The target is a GYD domain-containing protein from Alphaproteobacteria.

Target sequence: MQFYLCQGNYTQDAIKNLVAHPEDRSKAVAKMCEDLGGKLHHFFMSFGEHDFTVVIELPDDDAAAALAMGTSAVGHVSGFKTTKLITPQQAVAAMTRGAKVQASLKPPKGK

Starting nanobody, numbered sequentially along its chain: EVQLVESGGGVVQPGGSLRLSCVASRILIKDHGMAWYRQTPGNQRDWLATITTSGSTHYADSVKGRFTVSRDNAKNTVYLQMNSLRPEDTALYYCRDLKDDYWGQGTLVTVSS

All structures and binding effects here are model predictions, not experimental measurements.

Q: The first mutant of the nanobody combines Leu28Thr in CDR1 with Ser56Thr and His58Tyr in CDR2. Leu28 and Ser56 have no lasting contact with the target, while His58 rests against target Pro59. What happens to predicted binding?

A: Computed binding goes up, and this mutant becomes the working design. Neither new threonine engages the target, but Tyr58 covers target Leu36 and Gly37 as well as Pro59. A larger ring on this nonpolar patch is the likeliest explanation, although the mutations are not tested separately.

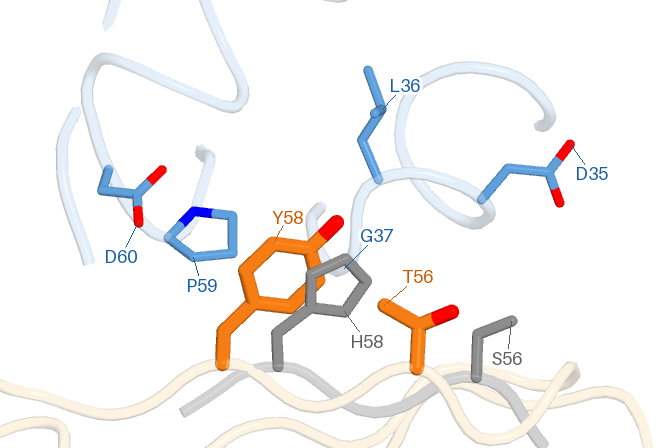
His58Tyr and Ser56Thr near target Leu36, Gly37 and Pro59, with old side chains gray, new ones orange and target residues blue. Only one of the repeated predictions is pictured each time, with dashes for its possible hydrogen bonds; some don't hold up in repeat predictions, and the text doesn't count them.

Q: In CDR3, Arg96 forms a salt bridge with Glu57 on a target strand. What does Arg96Lys do?

A: It is predicted to diminish binding sharply and is not kept. The model finds no reliable way to dock the mutant. Lysine preserves the positive charge, so the salt bridge probably also depends on arginine's longer reach or its broad, hydrogen-bonding guanidinium group.

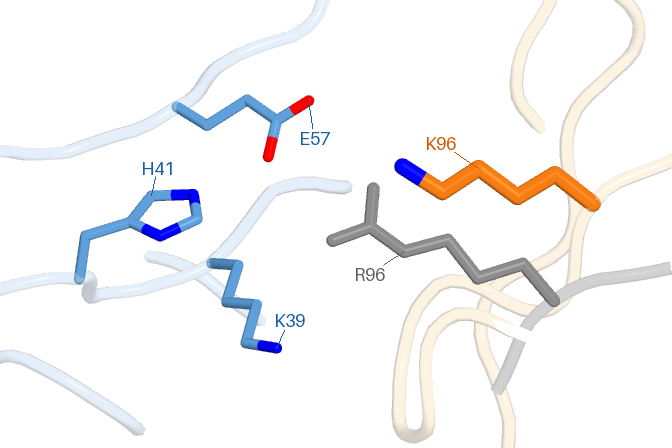
Arg96Lys with target Lys39, His41 and Glu57.

Q: Tyr58 covers target Leu36, Gly37 and Pro59. In CDR3, Lys99 makes a backbone hydrogen bond to target Lys39, and Asp101 lies against that same residue. How do Tyr58Met, Lys99Gly and Asp101Ser fare together?

A: The mutant scores far below the working design, which stands. Its position on the target is too uncertain to read contacts from. Losing the flat ring, loosening the backbone with glycine and removing a negative charge beside target Lys39 could each contribute.

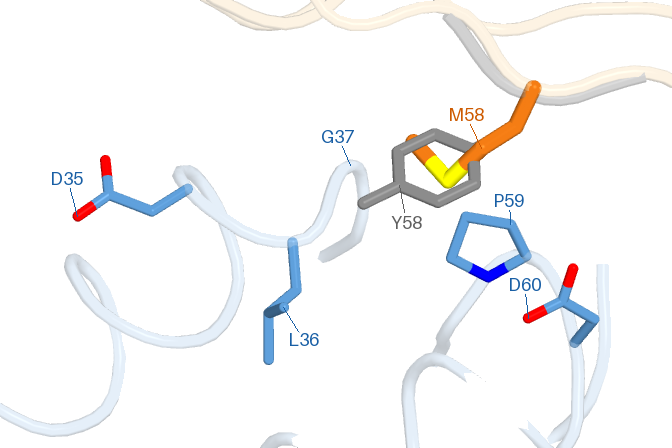
Tyr58Met overlaid on the working design's pose, near target Leu36, Gly37 and Pro59.

Q: Leu98 in CDR3 now touches target Met1 and has a backbone hydrogen bond to target Lys39. What follows from Leu98Gly, combined with Tyr58Leu at the nonpolar patch and Asp101Phe beside target Lys39?

A: Computed binding drops steeply, no dependable pose emerges, and the mutations are discarded. Glycine leaves no side chain to meet target Met1, leucine lacks tyrosine's flat face, and phenylalanine offers a lysine no counter-charge. Any of these might be responsible.

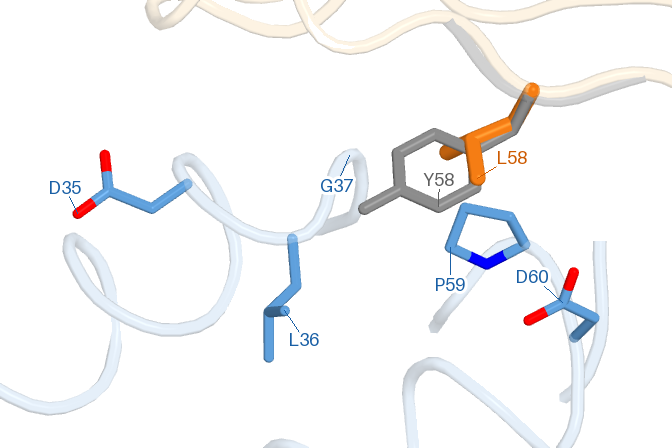
Tyr58Leu superimposed on the working design's pose, beside target Leu36, Gly37 and Pro59.

Q: Thr52 in CDR2 only grazes target Glu34, Asp35 and Gly37, and Asp101 sits against target Lys39. What is the effect of Thr52Arg with Asp101Glu?

A: The pair is predicted to destabilize the complex severely, so the working design is unchanged. The charges look complementary, yet the model cannot place the mutant with confidence. Both side chains grow longer and may not fit, though no contacts are available to confirm that.

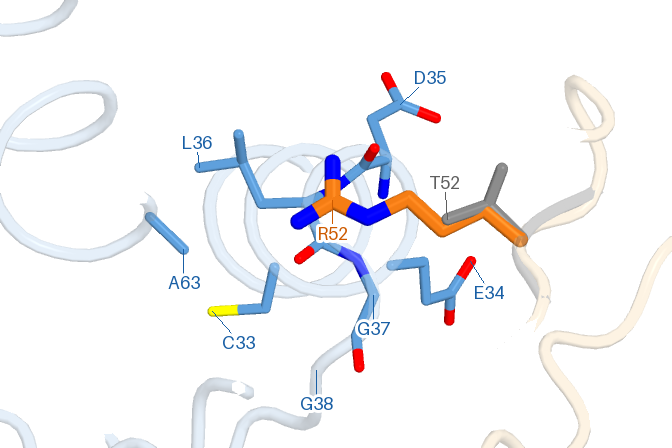
Thr52Arg laid onto the working design's pose, near target Glu34, Asp35 and Gly37.

Q: Consider Tyr58Phe, Leu98Arg and Asp101Asn. The old residues touch, respectively, the target's Leu36–Gly37–Pro59 patch, its Met1 and Lys39, and its Lys39 alone. How does this mutant compare?

A: It is predicted to bind much more weakly and is set aside without a credible pose. Tyr58Phe removes only a hydroxyl. The CDR3 mutations are the stronger suspects, because they add a positive charge and remove a negative one near the positively charged target Lys39.

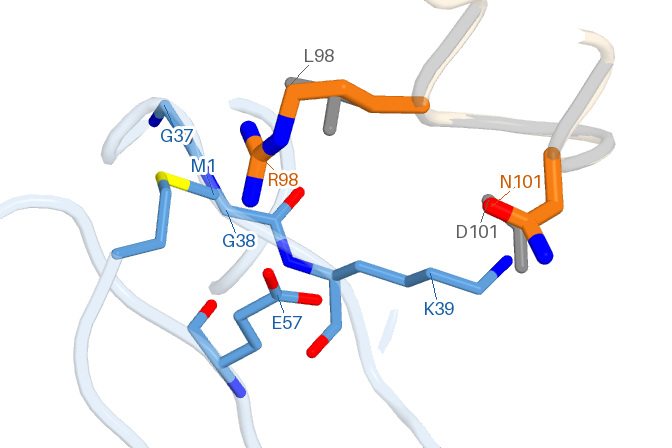
Leu98Arg and Asp101Asn overlaid on the working design's pose, with target Met1, Lys39 and Glu57.

Q: Thr50 in CDR2 packs against Gly37 in a target loop. What does Thr50His do on its own?

A: Computed binding goes down a long way, and Thr50 stays. No convincing complex is found. Glycine has no side chain, so a residue facing it comes close to the target's backbone, and a rigid, polar imidazole ring is probably too bulky for that space.

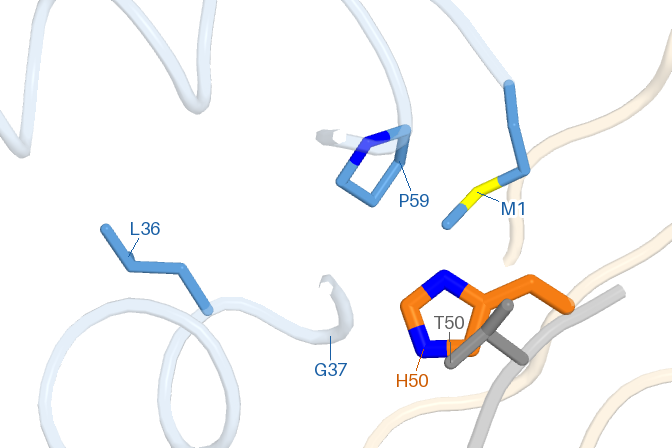
Thr50His beside target Met1, Gly37 and Pro59.

Q: Arg96 pairs with target Glu57, while Lys99 and Asp101 both meet target Lys39. What comes of Arg96Tyr, Lys99Ile and Asp101Glu?

A: This mutant scores well below the working design, has no settled binding mode, and is dropped. Tyrosine cannot form the salt bridge. Since even lysine is a poor substitute at position 96, that loss may be enough, which leaves the other mutations hard to judge.

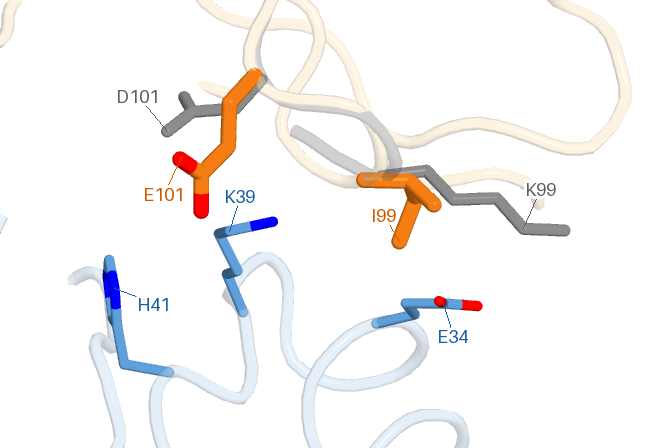
Lys99Ile and Asp101Glu superimposed on the working design's pose, near target Glu34, Lys39 and His41.

Q: Thr50 touches target Gly37, and Tyr58 spans target Leu36, Gly37 and Pro59. What happens with Thr50Val and Tyr58Phe?

A: Together they are predicted to boost binding, and both enter the working design. Val50 keeps the contact with target Gly37 and adds target Met1, while Phe58 covers the same patch as tyrosine. Each mutation sheds a hydroxyl with little change in shape, which plausibly lowers the cost of burial against a nonpolar surface.

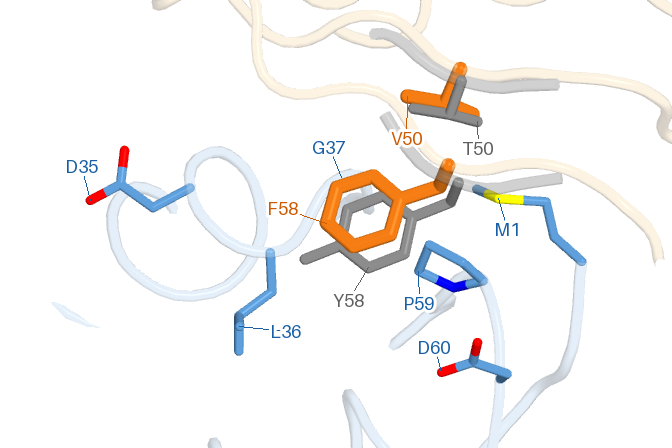
Tyr58Phe and Thr50Val with target Met1, Leu36, Gly37 and Pro59.

Q: Val50 touches target Met1 and Gly37, and Phe58 lies over target Leu36, Gly37 and Pro59. What if Val50Thr and Phe58His restore the starting residues?

A: The mutant is predicted to bind more weakly, so Val50 and Phe58 remain. Thr50 loses target Met1, and His58 retains only target Pro59. This supports the idea that the patch prefers broad, nonpolar coverage, without showing which position matters more.

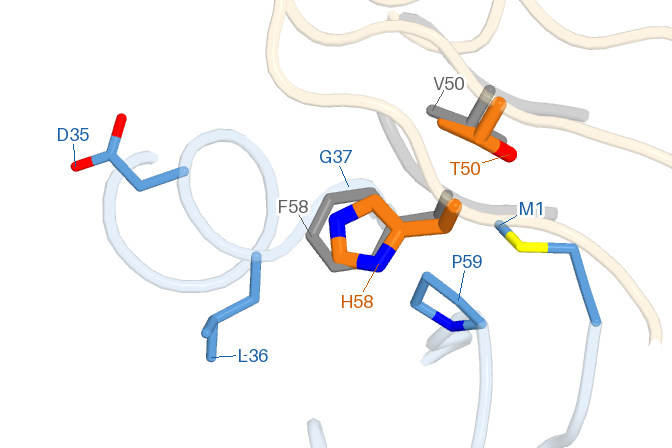
Phe58His and Val50Thr near target Met1, Leu36, Gly37 and Pro59.

Q: Thr52 brushes target Glu34, Asp35 and Gly37. Leu98 meets target Met1 and Lys39, and Asp101 now only skims that lysine. How do Thr52Pro, Leu98Ile and Asp101Tyr perform?

A: Computed binding falls heavily, the docking is unreliable, and none is adopted. Proline could distort CDR2, isoleucine's branch next to the backbone could disturb the hydrogen bond to target Lys39, and tyrosine replaces a charge with bulk. These effects cannot be separated here.

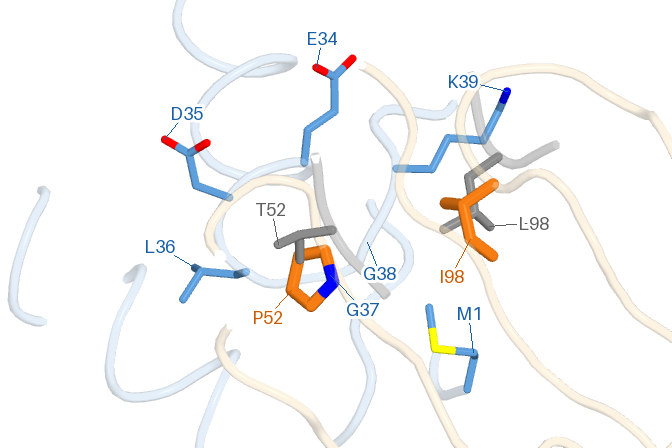
Leu98Ile and Thr52Pro with target Met1, Glu34, Asp35, Gly37 and Lys39.

Q: Phe58 covers the target's nonpolar patch, Leu98 contacts target Met1 and Lys39, and Asp101 lies at the edge of that lysine. What do Phe58Asn, Leu98Asn and Asp101Lys do?

A: They are predicted to destabilize the complex greatly, and the working design stays as it is. The model settles on no clear pose. The asparagines put polar groups where nonpolar ones were packed, and Lys101 may be repelled by target Lys39.

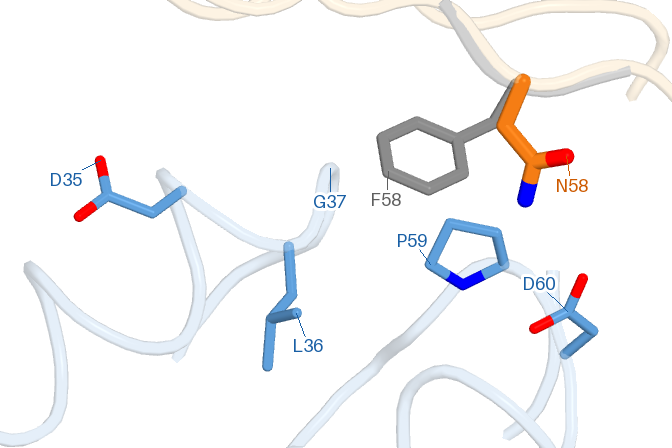
Phe58Asn laid onto the working design's pose, beside target Leu36, Gly37 and Pro59.

Q: Leu98 packs against target Met1 and hydrogen-bonds through the backbone to target Lys39. What about Leu98Met alone?

A: This mutant is predicted to bind more tightly and takes over as the working design. Met98 preserves both interactions and also reaches target Gly38. Its flexible, unbranched side chain probably follows the target loop more closely than leucine can while remaining nonpolar.

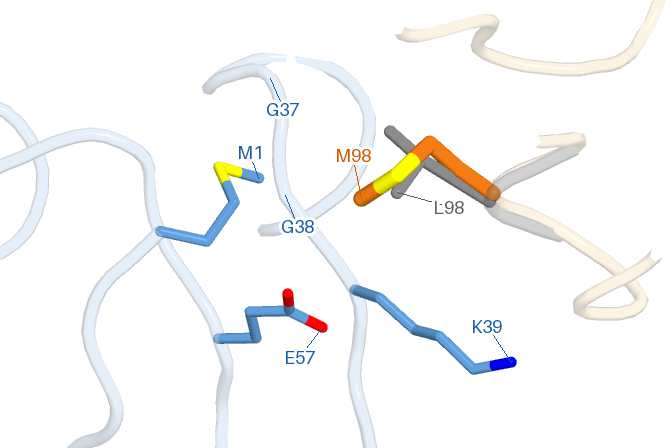
Leu98Met with target Met1, Gly38 and Lys39.

Q: Gly33 in CDR1 lightly touches Glu34 on a target helix. Thr53 in CDR2 packs against that glutamate and hydrogen-bonds to it, including through the backbone. What is the result of Gly33Lys with Thr53Pro?

A: The mutant scores far below the working design and is not carried forward. It has no trustworthy pose. Proline has neither a hydroxyl nor a backbone NH to donate a hydrogen bond, and lysine may crowd the site despite its complementary charge.

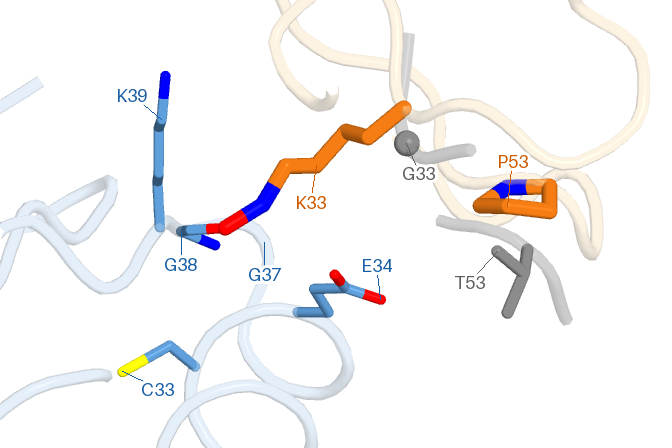
Gly33Lys and Thr53Pro near target Glu34, Gly37 and Lys39.

Q: With Gly33 still grazing target Glu34 and Thr53 hydrogen-bonded to it, how do Gly33Leu and Thr53Asp fare?

A: Computed binding goes down, and both old residues are retained. Leu33 packs against target Glu34 and Gly37, but Asp53 makes no sustained contact. The likely cost is replacing a hydrogen-bond donor with a negative charge beside a glutamate, which the new packing apparently cannot offset.

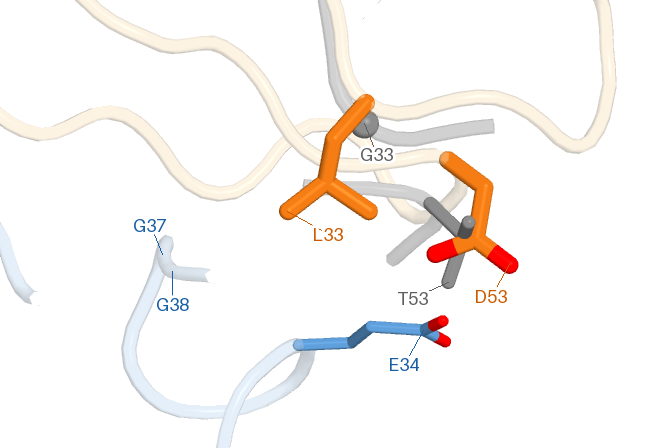
Gly33Leu and Thr53Asp with target Glu34, Gly37 and Gly38.

Q: In the current working design, Val50's only steady contact is target Gly37. What does Val50Ile do?

A: It is predicted to diminish binding, so valine stays. Ile50 reaches target Met1 and Pro59 as well as Gly37, but the nanobody's Met98 loses its contact with target Met1. The extra carbon seems to crowd a shared space, gaining contacts at a neighbor's expense.

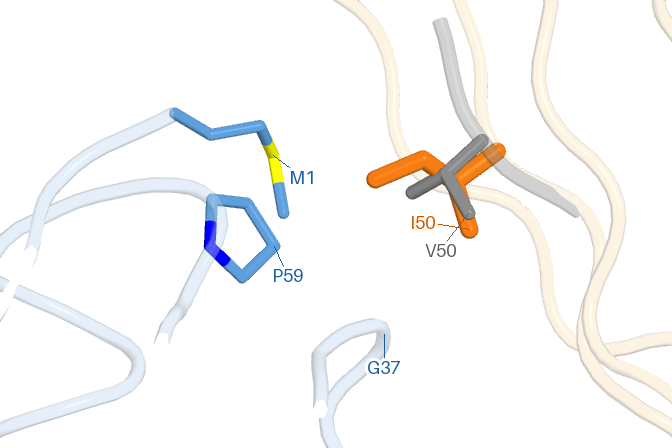
Val50Ile beside target Met1, Gly37 and Pro59.

The best design overall carries Leu28Thr, Thr50Val, Ser56Thr, His58Phe and Leu98Met. It is predicted to bind much more tightly than the starting nanobody, with moderate confidence in the modelled interface.

Final sequence: EVQLVESGGGVVQPGGSLRLSCVASRITIKDHGMAWYRQTPGNQRDWLAVITTSGTTFYADSVKGRFTVSRDNAKNTVYLQMNSLRPEDTALYYCRDMKDDYWGQGTLVTVSS

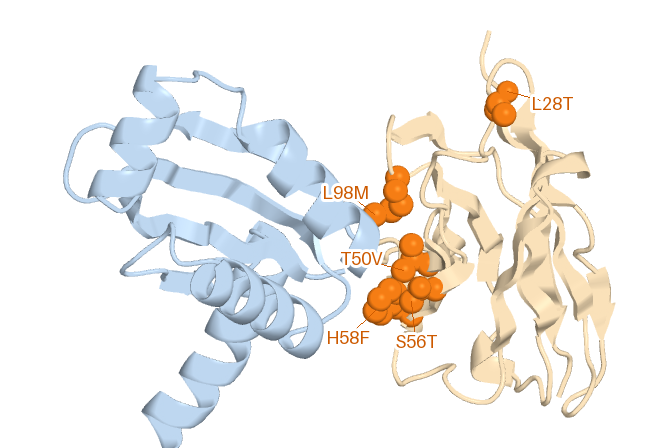
The final complex, with the target pale blue, the nanobody pale orange and side chains that differ from the start as orange spheres.

The predictions favor a binder that fits closely over the target's Met1, Leu36, Gly37, Gly38 and Pro59. That means a nonpolar aromatic ring such as phenylalanine at nanobody position 58, a compact valine at 50 and a flexible methionine at 98. Framework Trp47 also packs on target Met1 and Pro59, and Gln44 on target Gln89, though neither is varied.

Around this core, the predictions favor Arg96 for the salt bridge to target Glu57, even though it lies near the like-charged target Lys39, and Thr53 for hydrogen bonds to target Glu34. Target Lys39 is held by backbone hydrogen bonds from Met98 and Lys99 and, in the final model, a salt bridge from Asp101. Every mutant that replaces Asp101 fares much worse, but each carries other mutations too.

The clearest things to avoid are lysine at 96 and side chains larger than valine at 50. The combined mutants also argue, less firmly, against polar residues at 58 or 98, proline at 52 or 53, and charges that match the neighboring target Glu34 or Lys39.